The target was UPF0102 protein DCR65_00525 from Gammaproteobacteria.

Target sequence: MTRHVEPPAPPADQRHARGRAAEQAALTAAESAGFSLVARNYRCRRGEIDLILTDQGVLVFVEVRYRSHPAFGDGAASITATKRRRIIAAATHFLGTCYRRTLPPCRFDVVSVSPPNYRVDWIRNAFGLDF

Starting antibody Fv, numbered sequentially along each chain: VH: QVQLVQSGAEVKKPGASVKVSCKASGYTFEDYFMHWVRQAPGQGLEWIGYIDPDTGKPYYNQKFKNRVTMTRDTSTSTAYMELSRLRSEDTAVYYCARSEGADPESLFAMDIWGQGTTLTVSS VL: DIQMTQSPSSLSASVGDRVTITCKASQSLRFMGLNWLNWYQQKPGKAPKLLIYAASTLQSGVPSRFSGSGSGTDFTLTISPVQAEDFATYYCQQNMSRPLTFGAGTKLELK

This is the structural model for those sequences.
């Protein structure tokens, strides 16, 4: 009696697999630095956030990017205004839905992940509500 | 246009329950939080709570915890508030009001209100 | 809970006057560069109407004779000049902390 052998999954979209690996690399780096995970892949109708963490009582909203070619000086300037608005929308929705009684201190970070070996470059306070 | 239309006036005895409806039209129901606010005769405004219609998750003012239930039906764009174990002090006008959920400047700013539902609780 | 104290509880004015209503929060309402304070107008038998959000941003369709100012714990609604349709009750409301709380209201009456 042969088990049903599931056919090999079709090759995952390399962008999806790379994005999940980059997100995991960012989370691993964050946990090694003492951050705690609150949520991942938080979505609402108007936006999304890759990671929501706490860092010593501060709520940290994180955008994770995979870059094939590391670039020098690529802070918040590499995130388009439209993308920042979507991150802010999702963070706002999270604060309205999931957080405690009083709004905690918050910040927005950007993490760039690049070859080799998913190297993590963490940019704290990459933008604010007014950016 | 954008409007919230509430169910009609209610008269209840102490100990009963009431369920008020609020039908939204003219906008995407799931994109806005729905609040419930009451006003006793001659008094100010008192926030009861809100529901996120996208998830169905409510948040209640602790004063009303265990007596209030907020629900919604996304297929009819309708929010509901049920208040149980009614007392005479629950006599008030009950409003639904929406607020923006994704713009931090206007988060929980209640920009559109229903017409109000009068509840009278008397023996 | 954040308590909101409005003053005065009522005042009288004539059409054309400048009117100032104050609202004080028991804790700062400043968060991430915003002031989390809204103003509403309510006429008898009607639902409240949003006038101002984020302390100073005028809601669409609200006349420019309404303005909001202040930061942190002390906020002001100014009506200048007062018009006949402005005689109503005004409420401030904080959206910094749950439960959301309103001031007790300020009734603006015709002198």
């Amino acid at each position: 009696m042969t088990r049903h052998v599931e056919p090999p999954a079709p090759p995952a979209d390399q962008r999806h697999a790379r994005g999940r690996a980059a997100e995991q690399a960012a989370l691993t780096a964050a946990e090694s630095a003492g951050f705690s995970l609150v949520a991942r892949n938080y979505r609402c109708r108007r936006g999304e956030i890759d990671l929501i963490l706490t860092d010593q009582g501060v709520l940290v909203f994180v955008e994770v990017r995979y870059r094939s070619h590391p670039a020098f000086g690529d802070g918040a300037a590499s995130i388009t205004a439209t993308k920042r608005r979507r991150i802010i929308a999702a963070a706002t929705h999270f604060l309205g839905t999931c957080y405690r009684r009083t709004l905690p201190p918050c910040r927005f970070d950007v993490v760039s992940v690049s070859p080799p070996n998913y190297r993590v470059d963490w940019i704290r306070n990459a933008f604010g509500l007014d950016f | 246009q954008v409007q919230l239309v509430q169910s009609g006036a209610e008269v209840k005895k102490p100990g009963a329950s009431v369920k008020v409806s609020c039908k939204a039209s003219g906008y995407t129901f799931e994109d806005y939080f729905m609040h419930w606010v009451r006003q006793a005769p001659g008094q100010g405004l008192e926030w009861i709570g809100y529901i996120d219609p996208d998830t169905g998750k409510p948040y209640y003012n602790q004063k009303f915890k265990n007596r209030v239930t907020m629900t919604r039906d996304t297929s009819t764009s309708t929010a509901y508030m049920e208040l149980s174990r009614l007392r005479s002090e629950d006599t008030a006008v009950y409003y639904c009001a929406r607020s923006e959920g994704a713009d931090p400047e206007s988060l929980f700013a209640m920009d559109i209100w229903g017409q109000g539902t009068t509840l009278t609780v008397s023996s | 809970d954040i308590q909101m104290t409005q003053s005065p509880s009522s005042l009288s004015a004539s059409v054309g006057d400048r009117v100032t209503i104050t609202c004080k929060a028991s804790q700062s309402l400043r968060f991430m560069g915003l002031n989390w304070l809204n103003w509403y107008q309510q006429k008898p038998g009607k639902a409240p109407k949003l006038l101002i959000y984020a302390a100073s941003t005028l809601q669409s369709g609200v006349p420019s004779r309404f303005s909001g100012s202040g930061s942190g714990t002390d906020f002001t609604l100014t009506i200048s000049p007062v018009q006949a349709e402005d005689f109503a009750t005004y409420y401030c409301q904080q959206n910094m902390s749950r439960p959301l709380t309103f001031g007790a209201g300020t009734k603006l009456e015709l002198k």

All structures and binding outcomes here are computed predictions, with no measurements behind them.

The first mutant carried VH G101S in CDR-H3, where glycine made a backbone hydrogen bond with target H93. The edit yielded a binder predicted to grip more firmly than the starting design. Serine kept that bond and added one to target R46, a likely source of the gain. This mutant became the template, the best design so far and the base for further edits.

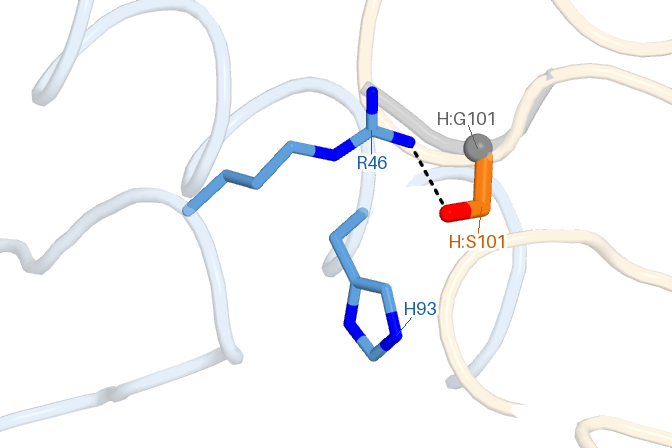
VH G101S beside target R46 and H93, with the old residue gray, the new one orange and target residues blue. These views use one predicted model apiece and draw its polar contacts as dashes; some don't hold up in repeat predictions, and the text doesn't count them.

VH P104L replaced a CDR-H3 proline resting against target I88, T92 and L129. The bottom line was little change in predicted binding, so the template stayed. Leucine traded target I88 for L95 and gained a backbone hydrogen bond to T92, apparently an even exchange.

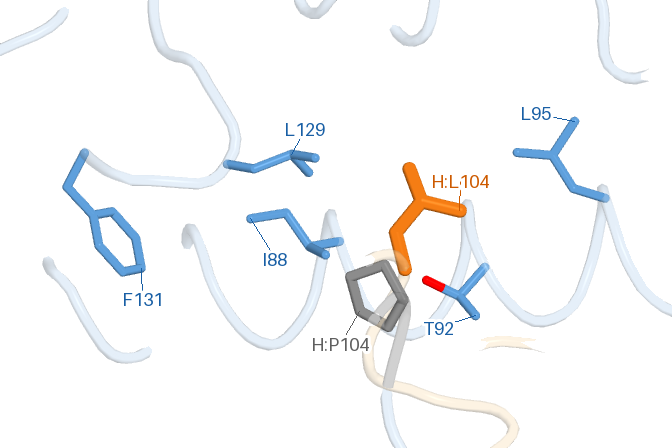
VH P104L with target I88, T92, L95, L129 and F131.

VH P104Y put an aromatic ring at the same largely nonpolar patch. When it was introduced, modelled binding was essentially unchanged, and proline was retained. Of the original partners, tyrosine kept only target L129, suggesting a tolerant position.

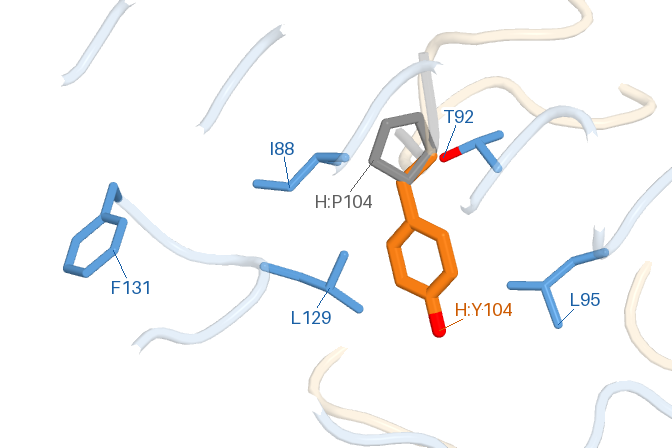
VH P104Y with target I88, T92, L95, L129 and F131.

VH E100Y and VH L107H together replaced two CDR-H3 residues, a glutamate salt-bridged to target R46 and a leucine lying against target T92. The resulting binder was predicted to grip far less firmly than the template and was dropped. It could not be placed reliably on the target. Losing the salt bridge was a plausible cause, though neither edit was tested alone.

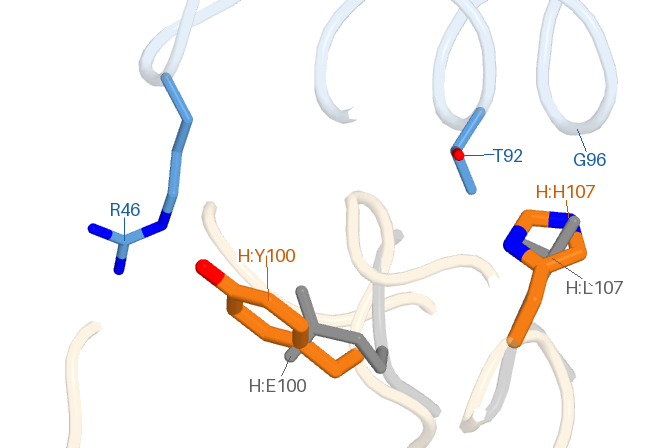
VH E100Y and L107H with target R46, T92 and G96.

VH E100D shortened the acidic partner of target R46 by one methylene group. The verdict was improved predicted binding, making this the new template. The salt bridge persisted, and VH D31 now also leaned against that arginine. The shorter side chain may have held the charges in a better arrangement.

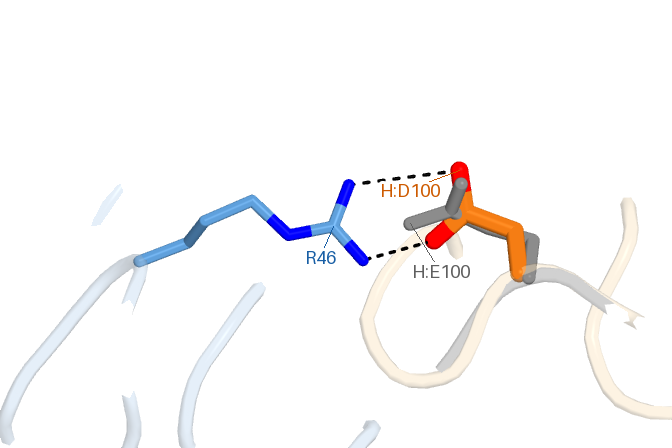
VH E100D with target R46.

The next mutant paired VH E30Y, at a CDR-H1 contact with target R45, and VH P104N, at the patch of target I88, T92 and L129. With both introduced, computed binding weakened, and neither was kept. Tyrosine still met target R45, but asparagine lost T92, and a salt bridge between VL D1 and target R101 disappeared. A polar amide may have suited the patch poorly, but either edit could have been responsible.

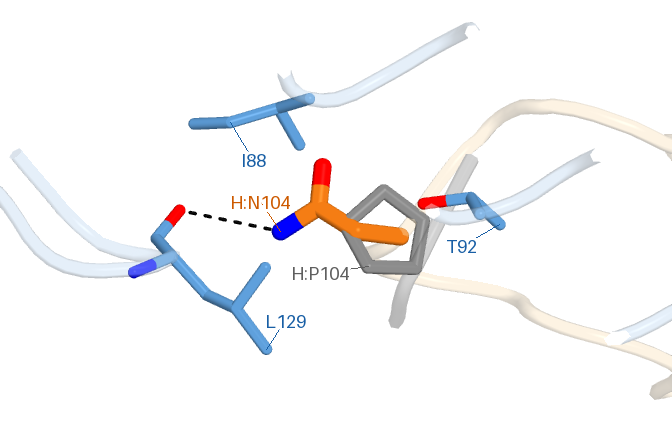
VH P104N with target I88, T92 and L129.

VH D100L exchanged the aspartate paired with target R46 for a hydrophobic side chain. It yielded a binder expected to hold far less firmly than the template, and aspartate stayed. No dependable model of the complex emerged. Both mutants lacking an acid here had fared badly, which pointed to a need for negative charge.

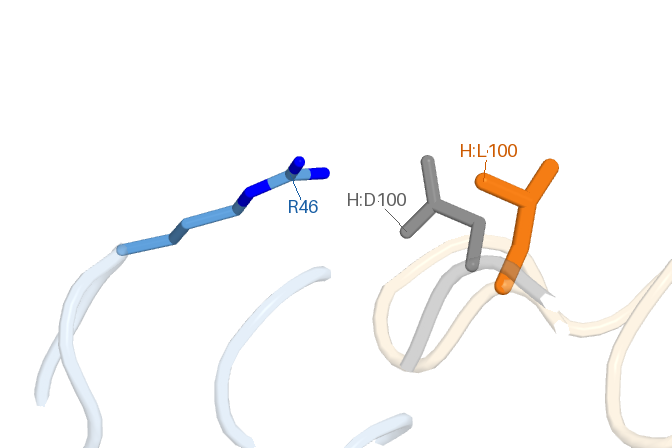
VH D100L with target R46.

VH D103I made a similar exchange at a CDR-H3 aspartate that only grazed target T92. On balance, predicted binding was unaffected, and the template stood. Isoleucine was just as peripheral, suggesting that an acid in this loop mattered mainly when it had a partner.

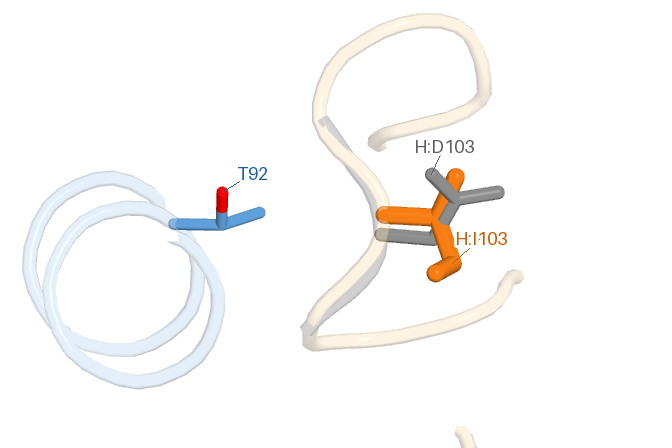
VH D103I with target T92.

VL N95G removed a CDR-L3 side chain that brushed target L103. When it entered the template, modelled binding improved, and the edit was carried forward. Glycine made no lasting target contact, while VL F31 and M96 each lost interactions. The contacts did not explain the gain.

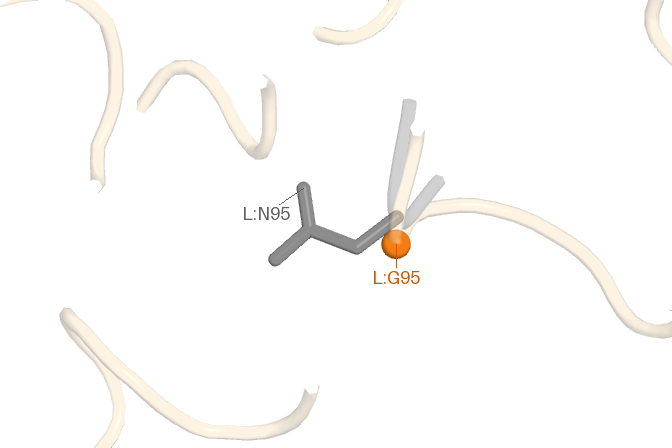
VL N95G, with no target residue near enough to be drawn.

VH A102G deleted a CDR-H3 methyl group seated against target A89. This gave a binder predicted to grip less firmly than the template, so alanine remained. Glycine only skimmed the surface, and VH S101 lost its hydrogen bond to target R46. The methyl probably supplied packing and helped steady the loop.

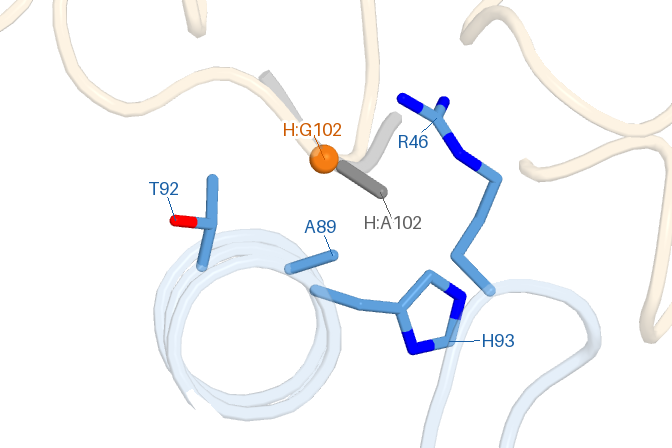
VH A102G with target R46, A89, T92 and H93.

VH S101D and VH P104L changed the serine bonded to target R46 and the proline against target I88, T92 and L129. The net result was poorer predicted binding, and the pair was discarded. This came despite a salt bridge from aspartate to target R46, while leucine retained T92 and L129. Since VH P104L alone had been neutral in an earlier template, suspicion fell on the aspartate, which perhaps crowded negative charge near VH D31 and D100.

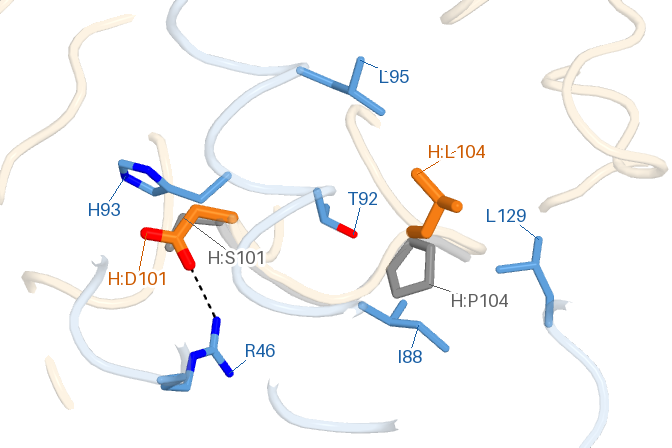
VH S101D and P104L with target R46, I88, T92, H93, L95 and L129.

VH Y59I altered a CDR-H2 tyrosine that had no consistent target contact. Introducing it left computed binding about the same, and it was not adopted. Isoleucine lightly touched target G96 and T97, and gains and losses elsewhere may have cancelled out.

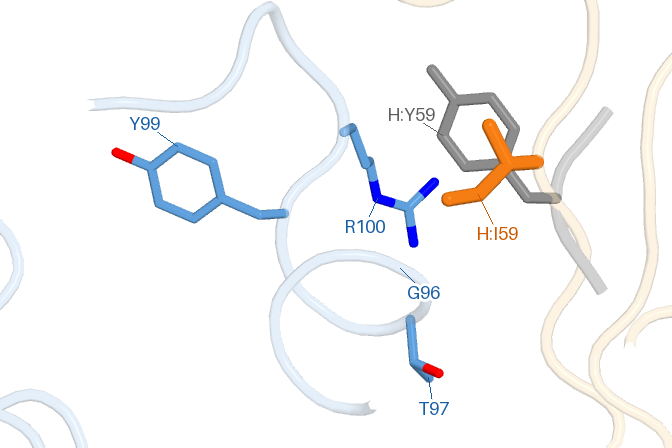
VH Y59I with target G96, T97, Y99 and R100.

VH D52S replaced a CDR-H2 aspartate hydrogen-bonded to target H93. The mutant was predicted to grip about as firmly as the template, which was kept. Serine made only glancing contact with target T97, but VH D54 took over the bond to target H93, probably compensating.

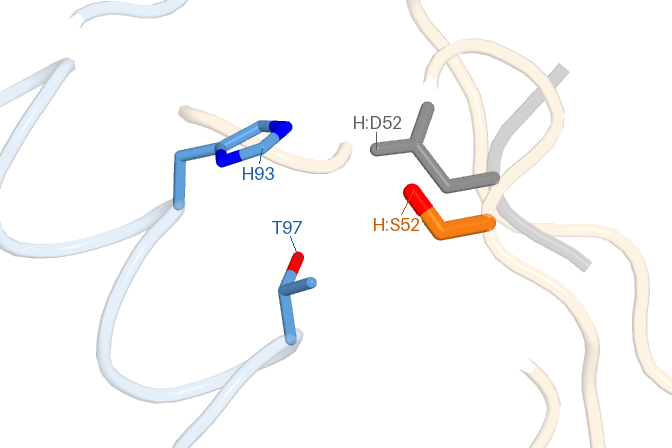
VH D52S with target H93 and T97.

VH P104N returned to the patch of target I88, T92 and L129, now alongside VL S97M, at a CDR-L3 serine bonded to the backbone of target R101. The bottom line was much poorer predicted binding, and both edits were set aside. Asparagine again lost target T92, and methionine gave up the hydrogen bond, scarcely reaching target R101 and T102. Both losses may have contributed, but their shares could not be separated.

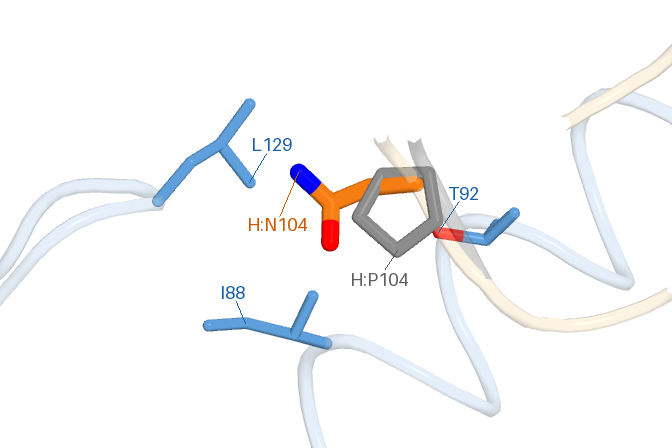
VH P104N with target I88, T92 and L129.

VH P104I offered a branched hydrophobic side chain to the proline's partners, target I88, T92 and L129. With it in place, modelled binding was essentially unchanged, so the template stayed. Isoleucine preserved those contacts, consistent with several nonpolar shapes serving equally well.

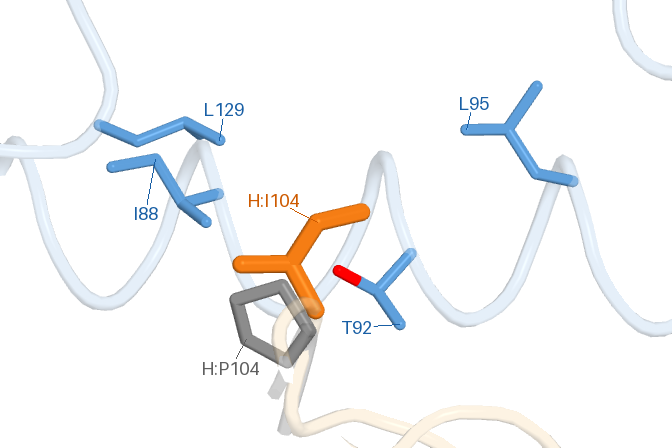
VH P104I with target I88, T92, L95 and L129.

VH S101N and VL W36L replaced the serine bonded to target R46 and a CDR-L1 tryptophan lying against target L103. They yielded a binder predicted to grip more firmly than the template, and both were kept. Asparagine maintained the bond to target R46 and nestled against H93, whereas leucine hardly reached L103. VL M96 and S97 gained hydrogen bonds to target L103 and T102, respectively. The benefit could have come from the amide, a resettled VL or both.

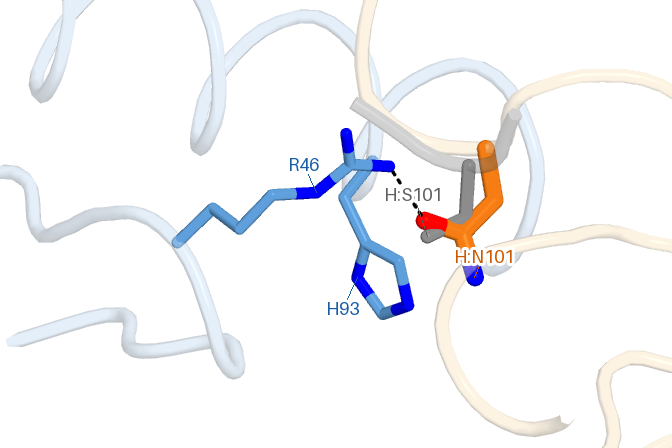
VH S101N with target R46 and H93.

That mutant was the best overall, with predicted binding far better than the start and a confidently modelled interface. It carried VH E100D, VH G101N (by way of serine), VL W36L and VL N95G.

Final sequences: VH: QVQLVQSGAEVKKPGASVKVSCKASGYTFEDYFMHWVRQAPGQGLEWIGYIDPDTGKPYYNQKFKNRVTMTRDTSTSTAYMELSRLRSEDTAVYYCARSDNADPESLFAMDIWGQGTTLTVSS VL: DIQMTQSPSSLSASVGDRVTITCKASQSLRFMGLNLLNWYQQKPGKAPKLLIYAASTLQSGVPSRFSGSGSGTDFTLTISPVQAEDFATYYCQQGMSRPLTFGAGTKLELK

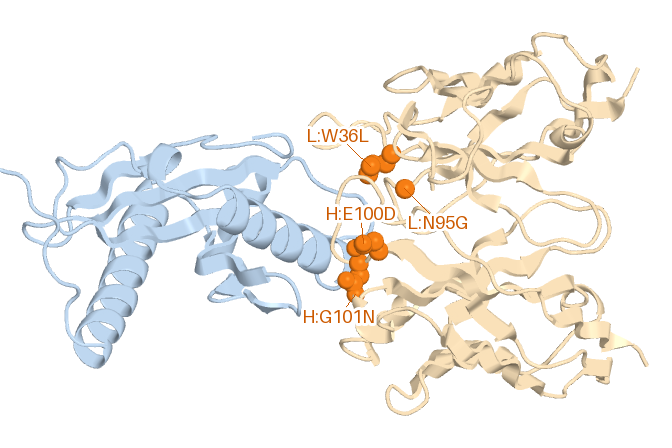
The whole final complex, with the target pale blue, the binder pale orange and side chains that differ from the start as orange spheres.

Against this target, the predictions favored acids facing its R45 and R46, supplied by VH D31 and VH position 100, where aspartate outperformed glutamate. Next to them, they preferred a neutral hydrogen-bonding side chain at VH 101 and alanine over glycine at VH 102. VH 104, facing the patch around target L129, accepted proline, leucine, isoleucine or tyrosine.

The favored design also had glycine at VL 95, hydrophobic VL F31 and M32 around target C106, and hydrogen bonds from VL M96, S97 and R98 along target residues 95 to 103, although most of those contacts were never probed individually. The clearest thing to avoid was removing the charge at VH 100. With less certainty, because the evidence came from paired edits, the predictions also disfavored an extra acid at VH 101, asparagine at VH 104 and methionine at VL 97.